# Design review: a nanobody against LolB

The target is LolB from Candidatus Erwinia haradaeae, an outer-membrane lipoprotein whose family helps anchor other lipoproteins in that membrane.

Target sequence: MMLAVYRFIVQFVFFSSSLLTACSQYPAQNPIDRQKITSLWPIHEKLVQQITHYQTHGTLSGFSGHHKIFIRFYWQQTSPYHYKLIFINPLGATELQLIQEGAIVQIMTQKAKYVISEKHAEQVIYKLTGMHISLENFRQWIMGLPGNSTDFKLYEQHLLRRVYFNDVSKRLYIVYLAYKKEFGLPLMPTRIEVHQDKKYIQLKID

The binder is a 113-residue nanobody, which starts as: QVQLQESGGGLVQPGGSLRLSCAASGTDSDLLLAGWYRQAPGKERELVASIFGGDHTSYAESVEGRFTISRDNVKNTLYLQMNSLKPEDTAMYYCRDILTDSWGQGTQVTVSS

Predicted starting complex, target first:
């Protein structure tokens, strides 16, 4: 799992040199330079936090008891406080929007819009996914940020690998499985697992 | 995963009243976001009223002021109180759990002129 992200980087270096080992070809493997290697995480985190406009889409999948979960989602963000999360149930053709506009949260269907609480938004996500996910958690997680958690692990001091939420149970944690580079953005997650109690769902970002 | 059963339809004179009920059962049978729809012969099915959380309601213009949607959270039942009924309210009325996209079988409302 941790090696998947580094296999991309190592594979690129391997194509350039064909016979080099991953450790000896890693840019920071000079013994003297290794003593001065600093974490890239603070730089990466700051770059991601500066993103205002961000769009992505993908699929939430997994199991809640004996039921399969399969939901398409679309994310539109113009600032960290102005965004919408659109859920589409492909089997039922339902479109549902959860909208954050500063301090105001709304749910919108084709014909109706309601001002709701952040707790209500979490209840909607729970009903759809079987997981207790707030809108703010979802925003942080899809961007590869730990949110309010200070208990997290990194791939090579650079990118989130796991994030733990220290609550009553400590049973909520996030696993980052893959990242992708797109023009104009830092590395962003493409495969995420949300684990809660003894169940999990996978987010696959297209 | 939620199963819905409507009742309360029937034949009524213009100006009359009816109360529709929708009982929800099964896994995840809460009606957190739900609504009543109707379909008249030859027309598309339309949203009549919806409710979120038991007190956030919305109505189609054609029924506002005459119809009232409500929910009994304990009984897990959705209601539509229809007053001042008009012949144009004649339709098959359907209950829907909007979050799970689950539909009831429908109950006929006929307002005879």
């Amino acid at each position: 799992m941790m090696l998947a992200v580094y296999r991309f980087i190592v594979q690129f270096v391997f194509f350039s040199s064909s016979l080099l080992t991953a450790c000896s070809q890693y840019p920071a493997q000079n013994p003297i330079d290794r003593q001065k290697i600093t974490s890239l995480w603070p730089i990466h985190e700051k770059l991601v936090q500066q993103i205002t406009h961000y769009q992505t889409h993908g699929t939430l999948s997994g199991f809640s008891g004996h039921h399969k979960i399969f939901i398409r989602f679309y994310w539109q963000q113009t600032s960290p406080y102005h965004y919408k999360l659109i859920f589409i149930n492909p089997l039922g053709a339902t479109e549902l929007q959860l909208i954050q506009e500063g301090a105001i949260v709304q749910i919108m269907t084709q014909k109706a819009k309601y001002v709701i609480s952040e707790k209500h938004a979490e209840q909607v996500i729970y009903k759809l996914t079987g997981m207790h996910i707030s809108l703010e958690n979802f925003r942080q997680w899809i961007m590869g940020l730990p949110g309010n958690s200070t208990d997290f692990k990194l791939y090579e001091q650079h990118l989130l690998r796991r994030v733990y939420f220290n609550d009553v149970s400590k049973r909520l944690y996030i696993v980052y499985l893959a990242y992708k580079k797109e023009f104009g953005l830092p590395l962003m997650p493409t495969r995420i697992e949300v684990h809660q109690d003894k169940k999990y769902i996978q987010l696959k970002i297209d | 995963q939620v199963q819905l059963q409507e009742s309360g339809g029937g034949l009524v004179q213009p100006g009359g009243s009816l109360r529709l009920s929708c009982a929800a059962s099964g896994t995840d049978s809460d009606l957190l976001l739900a609504g009543w729809y109707r379909q008249a012969p030859g027309k598309e099915r339309e949203l009549v009223a919806s409710i979120f959380g038991g007190d956030h309601t919305s109505y189609a213009e054609s029924v506002e002021g005459r119809f009232t949607i409500s929910r009994d959270n304990v009984k897990n039942t959705l209601y539509l109180q229809m007053n001042s009924l008009k012949p144009e309210d004649t339709a098959m009325y359907y209950c829907r759990d909007i979050l799970t996209d689950s539909w009831g079988q429908g109950t006929q409302v006929t307002v005879s002129s």

The site on LolB spans strand residues Leu96, Ile107 and Tyr114, loop residues Lys111, Ala112 and Ile116, and a helical stretch carrying His120, Gln123, Val124 and Lys127. Numbering is sequential along each chain and follows no antibody scheme.

All structures and binding effects here are computed, and none is measured. Each step makes replacements in the template, meaning the best design so far.

## 1. S50W and S58I

In the binder's CDR2 loop, Ser50 hydrogen-bonds to target Tyr114 and Ser58 rests against it. The thing to know about this pair is that it is predicted to weaken the interaction, so the template stays. The variant has no reliable pose. Tryptophan removes the serine hydroxyl and may crowd the tyrosine.

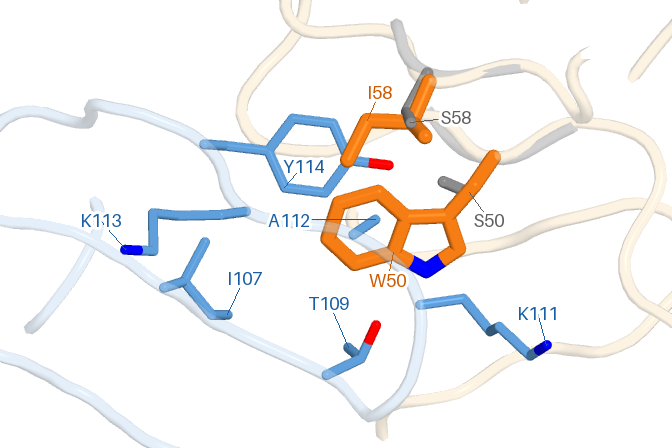
S50W and S58I laid onto the template's pose near target Ala112 and Tyr114, with old side chains gray, new ones orange and target residues blue. Only one of the repeated predictions is pictured each time, with dashes for its possible hydrogen bonds; the discussion ignores those that don't recur across predictions.

## 2. S50Y and I98N

Binder Ser50 bonds to target Tyr114, while Ile98 in CDR3 only grazes target Thr94 and Thr109. These replacements weaken predicted binding and are dropped. The new contacts are uncertain, but tyrosine probably holds its hydroxyl too far out to stand in for serine.

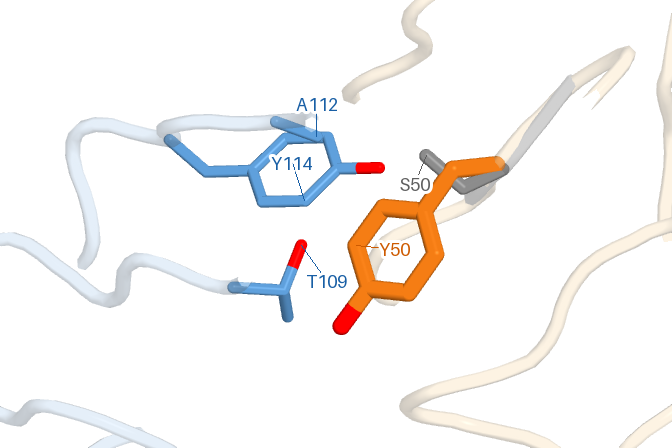
S50Y laid onto the template's pose beside target Thr109, Ala112 and Tyr114.

## 3. L32H and T57F

Leu32 in the binder's CDR1 lies against target Gln123 and Val124, and Thr57 in CDR2 brushes target Tyr114. Taken as a pair, the replacements appear to disfavor modelled binding, and neither is kept. No dependable pose emerges. Polar histidine may cover the valine less well than leucine, though the phenylalanine could also be responsible.

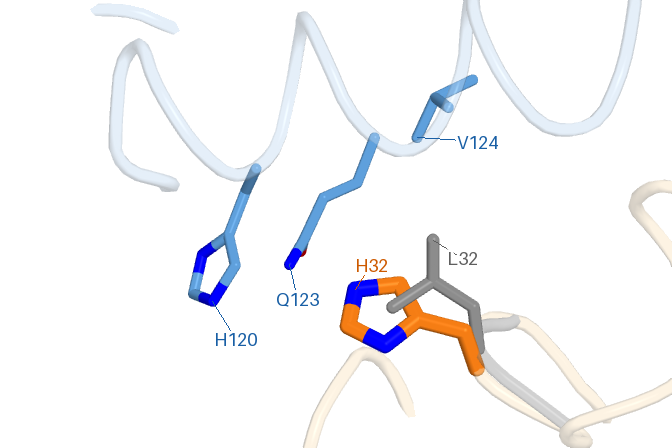
L32H overlaid on the template's pose near target His120, Gln123 and Val124.

## 4. S50W and L99W

Binder Ser50 bonds to target Tyr114, and Leu99 in CDR3 nestles among target Leu96, Val124 and Lys127. Adding both tryptophans is expected to make binding weaker, so the template stands. The variant cannot be placed with confidence. Either large ring could exceed the space available.

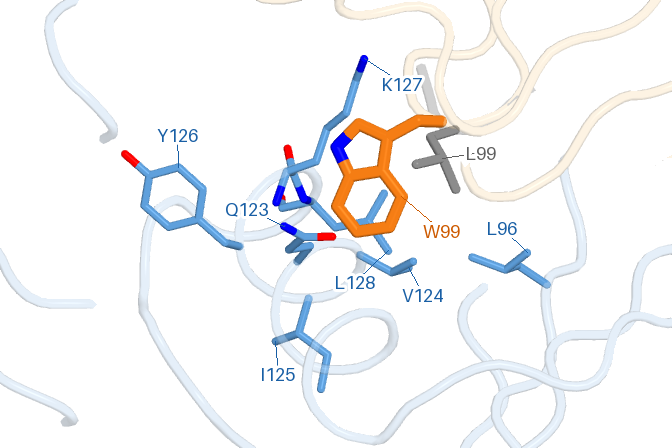
L99W overlaid on the template's pose among target Leu96, Val124 and Lys127.

## 5. D30S and D55S

Asp30 in the binder's CDR1 makes a backbone hydrogen bond with target Lys127, while Asp55 in CDR2 has no steady partner. In this variant, predicted recognition is poorer than in the template, which is retained. The pose is unresolved. Serine can make the same backbone bond, so lost negative charge near the lysine is a plausible cause.

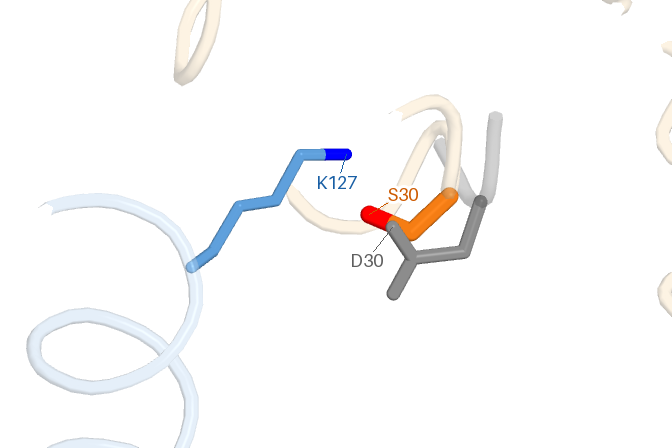
D30S laid onto the template's pose beside target Lys127.

## 6. D97Y and D101S

In the binder's CDR3, Asp97 forms a salt bridge with target Lys127 and Asp101 hydrogen-bonds to target Thr94. The main point about these replacements is that they weaken the computed interaction and are set aside. No trustworthy pose results. Tyrosine cannot form the salt bridge, a likely cost that cannot be separated from the effect of D101S.

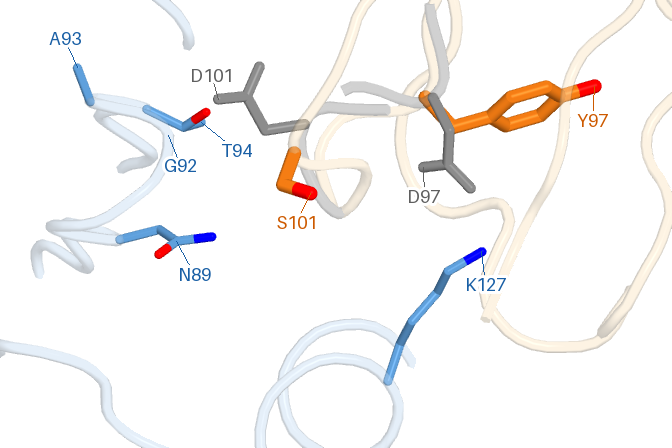
D97Y and D101S laid onto the template's pose with target Asn89, Thr94 and Lys127.

## 7. S29E and S58N

Binder Ser29 in CDR1 has no steady target contact, and Ser58 rests on target Tyr114. The pair strengthens predicted binding, and the variant becomes the template. Asn58 lies against target Ala112 as well as Tyr114, while Glu29 just reaches target Lys127. Broader packing and attraction to the lysine may both contribute.

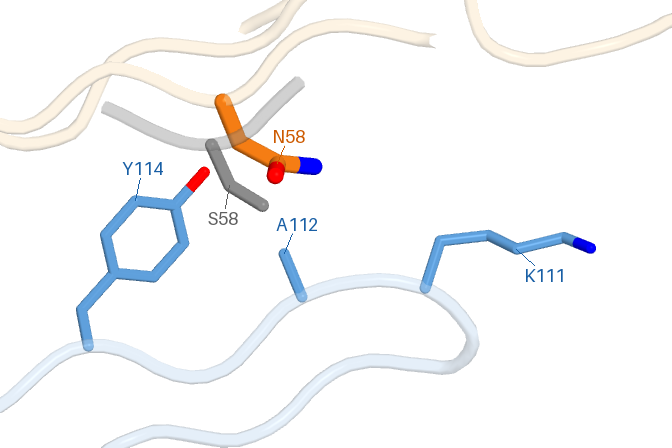
S58N beside target Lys111, Ala112 and Tyr114.

## 8. E29S and D101N

Binder Glu29 grazes target Lys127, and Asp101 bonds to target Thr94. Taken together, the replacements appear roughly neutral for predicted binding, so the template keeps Glu29 and Asp101.

Ser29 has no steady contact, and Asn101 only brushes target Gly92 and Thr94. Binder Asp30 gains a salt bridge with Lys127, which may offset those losses.

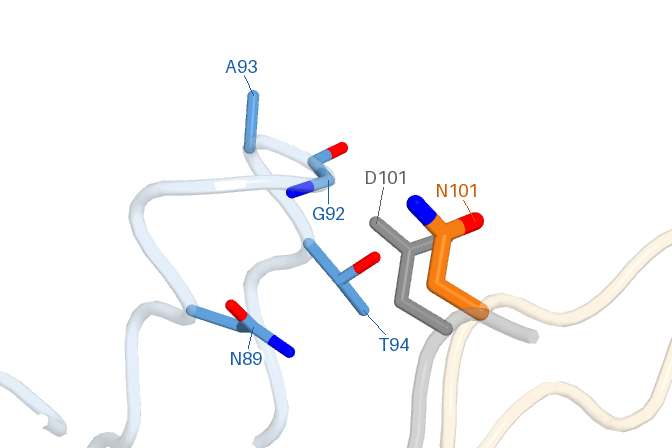
D101N near target Asn89, Gly92 and Thr94.

## 9. D28P and L99F

Binder Asp28 in CDR1 makes a backbone hydrogen bond with target Lys127, and Leu99 sits among target Leu96, Val124 and Lys127. Adding these replacements is expected to make binding much weaker, and they are discarded. There is no reliable pose. Proline lacks a backbone NH and may distort the loop, while phenylalanine may fit poorly where branched leucine sits.

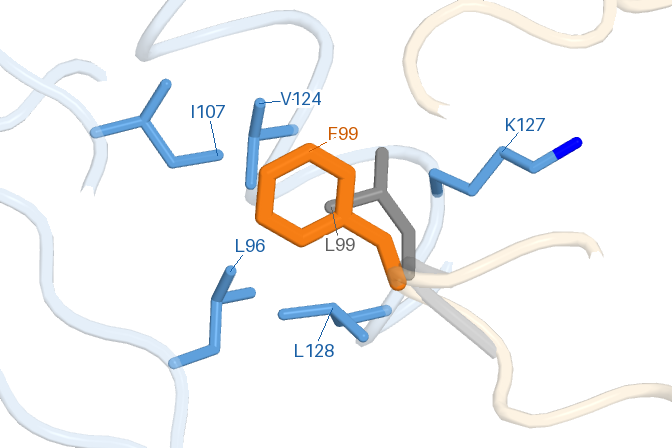
L99F overlaid on the template's pose among target Leu96, Val124 and Lys127.

## 10. D28Y and S50M

Binder Asp28 has its backbone bond with target Lys127, and Ser50 its bond to target Tyr114. In this variant, computed recognition is far poorer than in the template, which stays. The contacts cannot be assigned. Methionine is flexible but still larger than serine and lacks its hydroxyl, and losing an acid near the lysine may add to the cost.

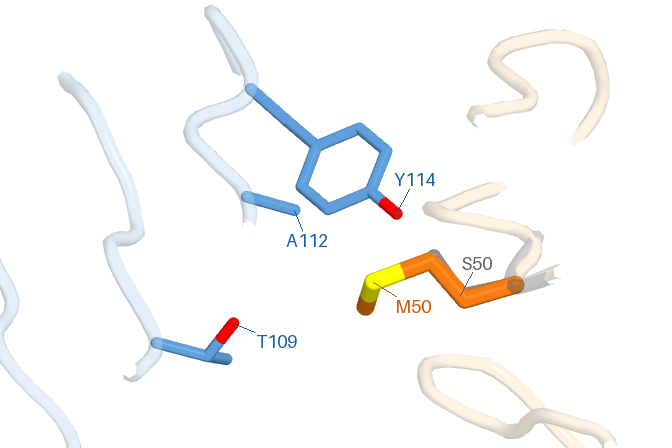
S50M laid onto the template's pose beside target Thr109, Ala112 and Tyr114.

## 11. T57D and I98V

Binder Thr57 lightly touches target Tyr114, as Ile98 does target Thr94 and Thr109. What matters about this pair is that it weakens the predicted interaction and is not carried forward. Asp57 has no steady contact, while Val98 keeps the same light ones. These small differences do not explain the result.

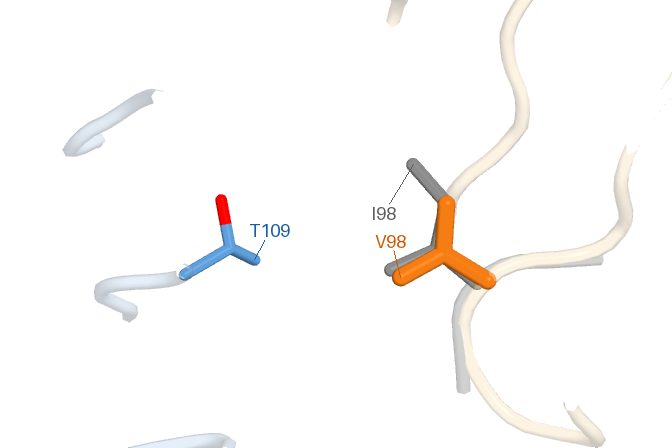
I98V beside target Thr109.

## 12. F52A and L99Y

Phe52 in the binder's CDR2 covers target Ile107, Tyr114, Ile116, His120 and Val124, while Leu99 meets target Leu96, Val124 and Lys127. The replacements greatly weaken predicted binding, leaving the template in place. No convincing pose is found. Alanine probably leaves a largely hydrophobic patch uncovered, and tyrosine may be too bulky or polar for the leucine's place.

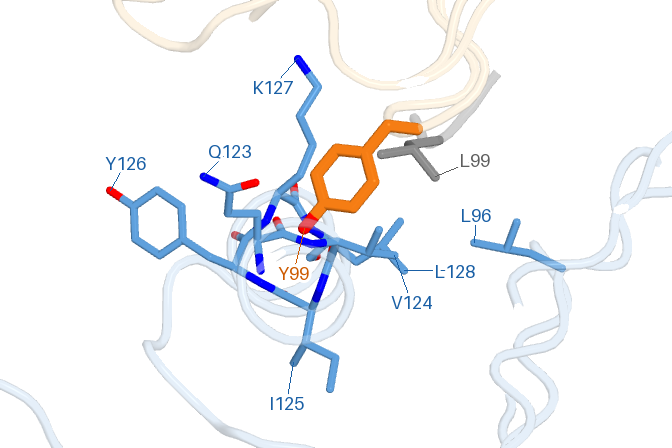
L99Y overlaid on the template's pose among target Leu96, Val124 and Lys127.

## 13. D55V and T100I

Binder Asp55 has no steady partner, and Thr100 in CDR3 leans on target Lys127. Taken jointly, the replacements appear to favor modelled binding, and both enter the template.

Ile100 still leans on Lys127, Val55 has no steady contact, and binder Asp101 loses its bond to target Thr94. The contacts offer no clear explanation, although isoleucine may better suit the lysine's hydrocarbon stem.

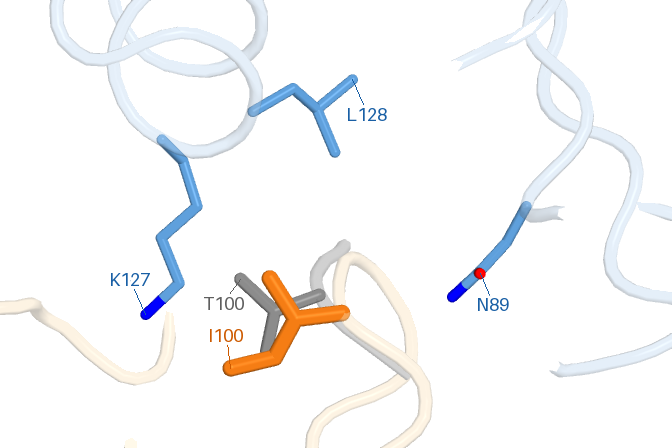
T100I near target Asn89, Lys127 and Leu128.

## 14. D30S and N58S

Binder Asp30 has its backbone bond with target Lys127. In this template, Asn58 hydrogen-bonds to the backbone of target Lys111 and rests on Ala112. Adding the two serines is expected to make binding much weaker, so neither stays. The pose is uncertain. Ser58 may be too short to reach that backbone, and D30S again removes charge near Lys127.

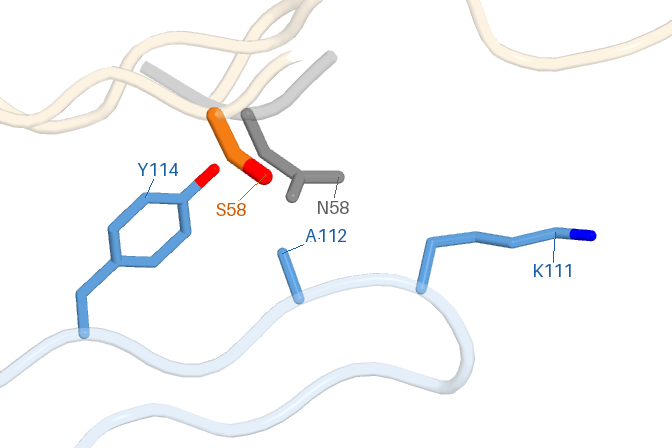
N58S beside target Lys111, Ala112 and Tyr114.

## 15. E29Y and S50I

Binder Glu29 now lies against target Lys127 and forms a salt bridge with it, while Ser50 bonds to target Tyr114. In this variant, predicted recognition is far poorer than in the template, which is kept. No dependable pose emerges. Since step 8 tolerates losing Glu29, suspicion falls on the bulkier, nonpolar Ile50, though Glu29 is more engaged here.

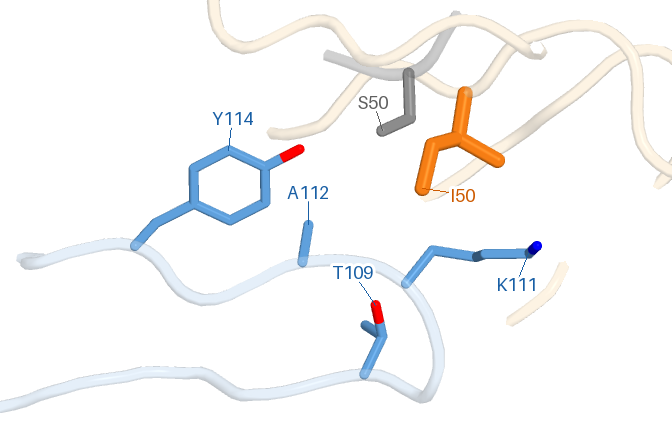
S50I near target Thr109, Ala112 and Tyr114.

## 16. H56G and D101N

His56 in the binder's CDR2 rests on target Tyr114, and Asp101 skims target Asn89, Gly92 and Thr94. The thing to know about this pair is that it strengthens the predicted interaction, giving a new template.

Gly56 only grazes Tyr114, and Asn101 only Asn89. However, binder Val55 now settles against target Tyr114 and Ile116, and Ser50 adds a backbone hydrogen bond with Tyr114. Glycine may let CDR2 sit closer, a reading consistent with the near-neutral D101N variant in step 8.

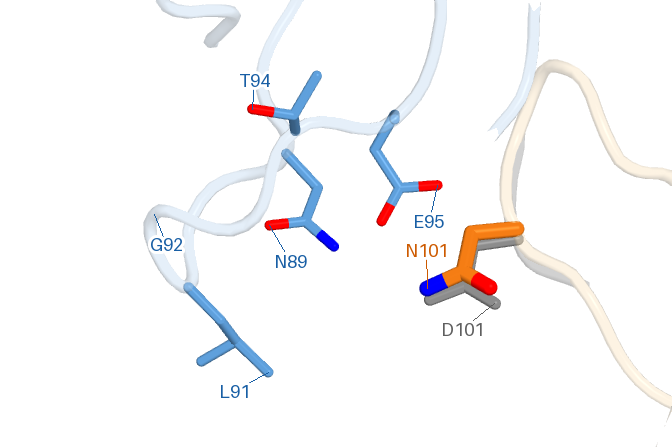
D101N near target Asn89, Gly92 and Thr94.

## 17. F52M and G56H

Binder Phe52 spans target Ile107, Tyr114, Ile116, His120 and Val124, while Gly56 brushes Tyr114. Taken together, the replacements appear to strongly disfavor computed binding and are dropped.

Met52 no longer reaches Val124, and His56 only grazes target Tyr114 and Val115. Binder Asn58 gains contact with Tyr114, but the Val55 packing and Ser50 backbone bond disappear. Both the missing aromatic ring and a less snug CDR2 probably matter.

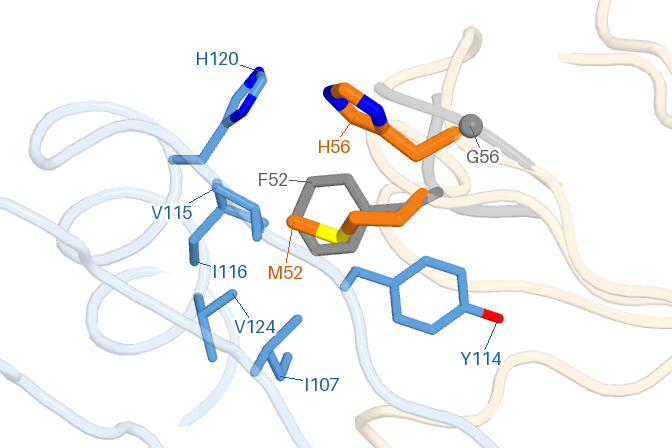
F52M and G56H among target Ile107, Tyr114, Ile116, His120 and Val124.

## The resulting design and what LolB favors

The best design is the template from step 16, carrying S29E, D55V, H56G, S58N, T100I and D101N. Its predicted binding is far better than that of the starting design, and its modelled interface is moderately confident.

Final sequence: QVQLQESGGGLVQPGGSLRLSCAASGTDEDLLLAGWYRQAPGKERELVASIFGGVGTNYAESVEGRFTISRDNVKNTLYLQMNSLKPEDTAMYYCRDILINSWGQGTQVTVSS

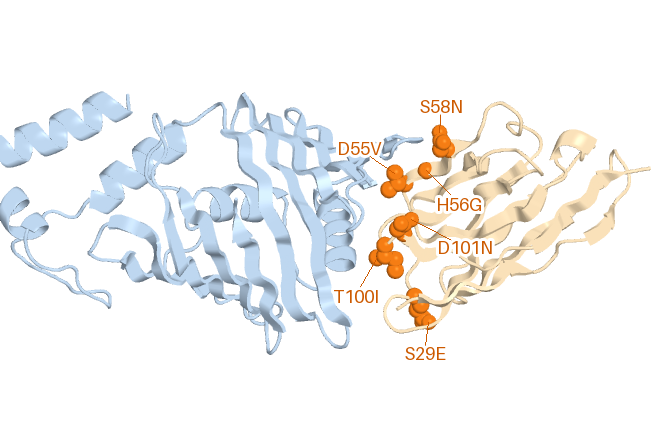
The whole final complex, with LolB pale blue, the binder pale orange and side chains that differ from the start as orange spheres.

Because every step pairs two replacements, preferences at single positions are inferences. Around target Tyr114, the predictions favor a binder with a small hydrogen-bonding Ser50, an aromatic Phe52 bridging strand and helix, and a nonpolar Val55 next to a flexible Gly56. Binder Asn58 extends the contact to target Ala112. Binder Leu33 and Leu47 meet target Tyr114 and Lys111, respectively, but are untested.

Along the target helix, the predictions favor aliphatic side chains at binder Leu32, Leu99 and Ile100, with acidic Asp30 and Asp97 engaging target Lys127. An acid at binder position 101 appears dispensable. They argue against larger side chains at position 50, aromatics at 99, removing the ring at 52, restoring histidine at 56, and giving up the acids at 28, 30 or 97.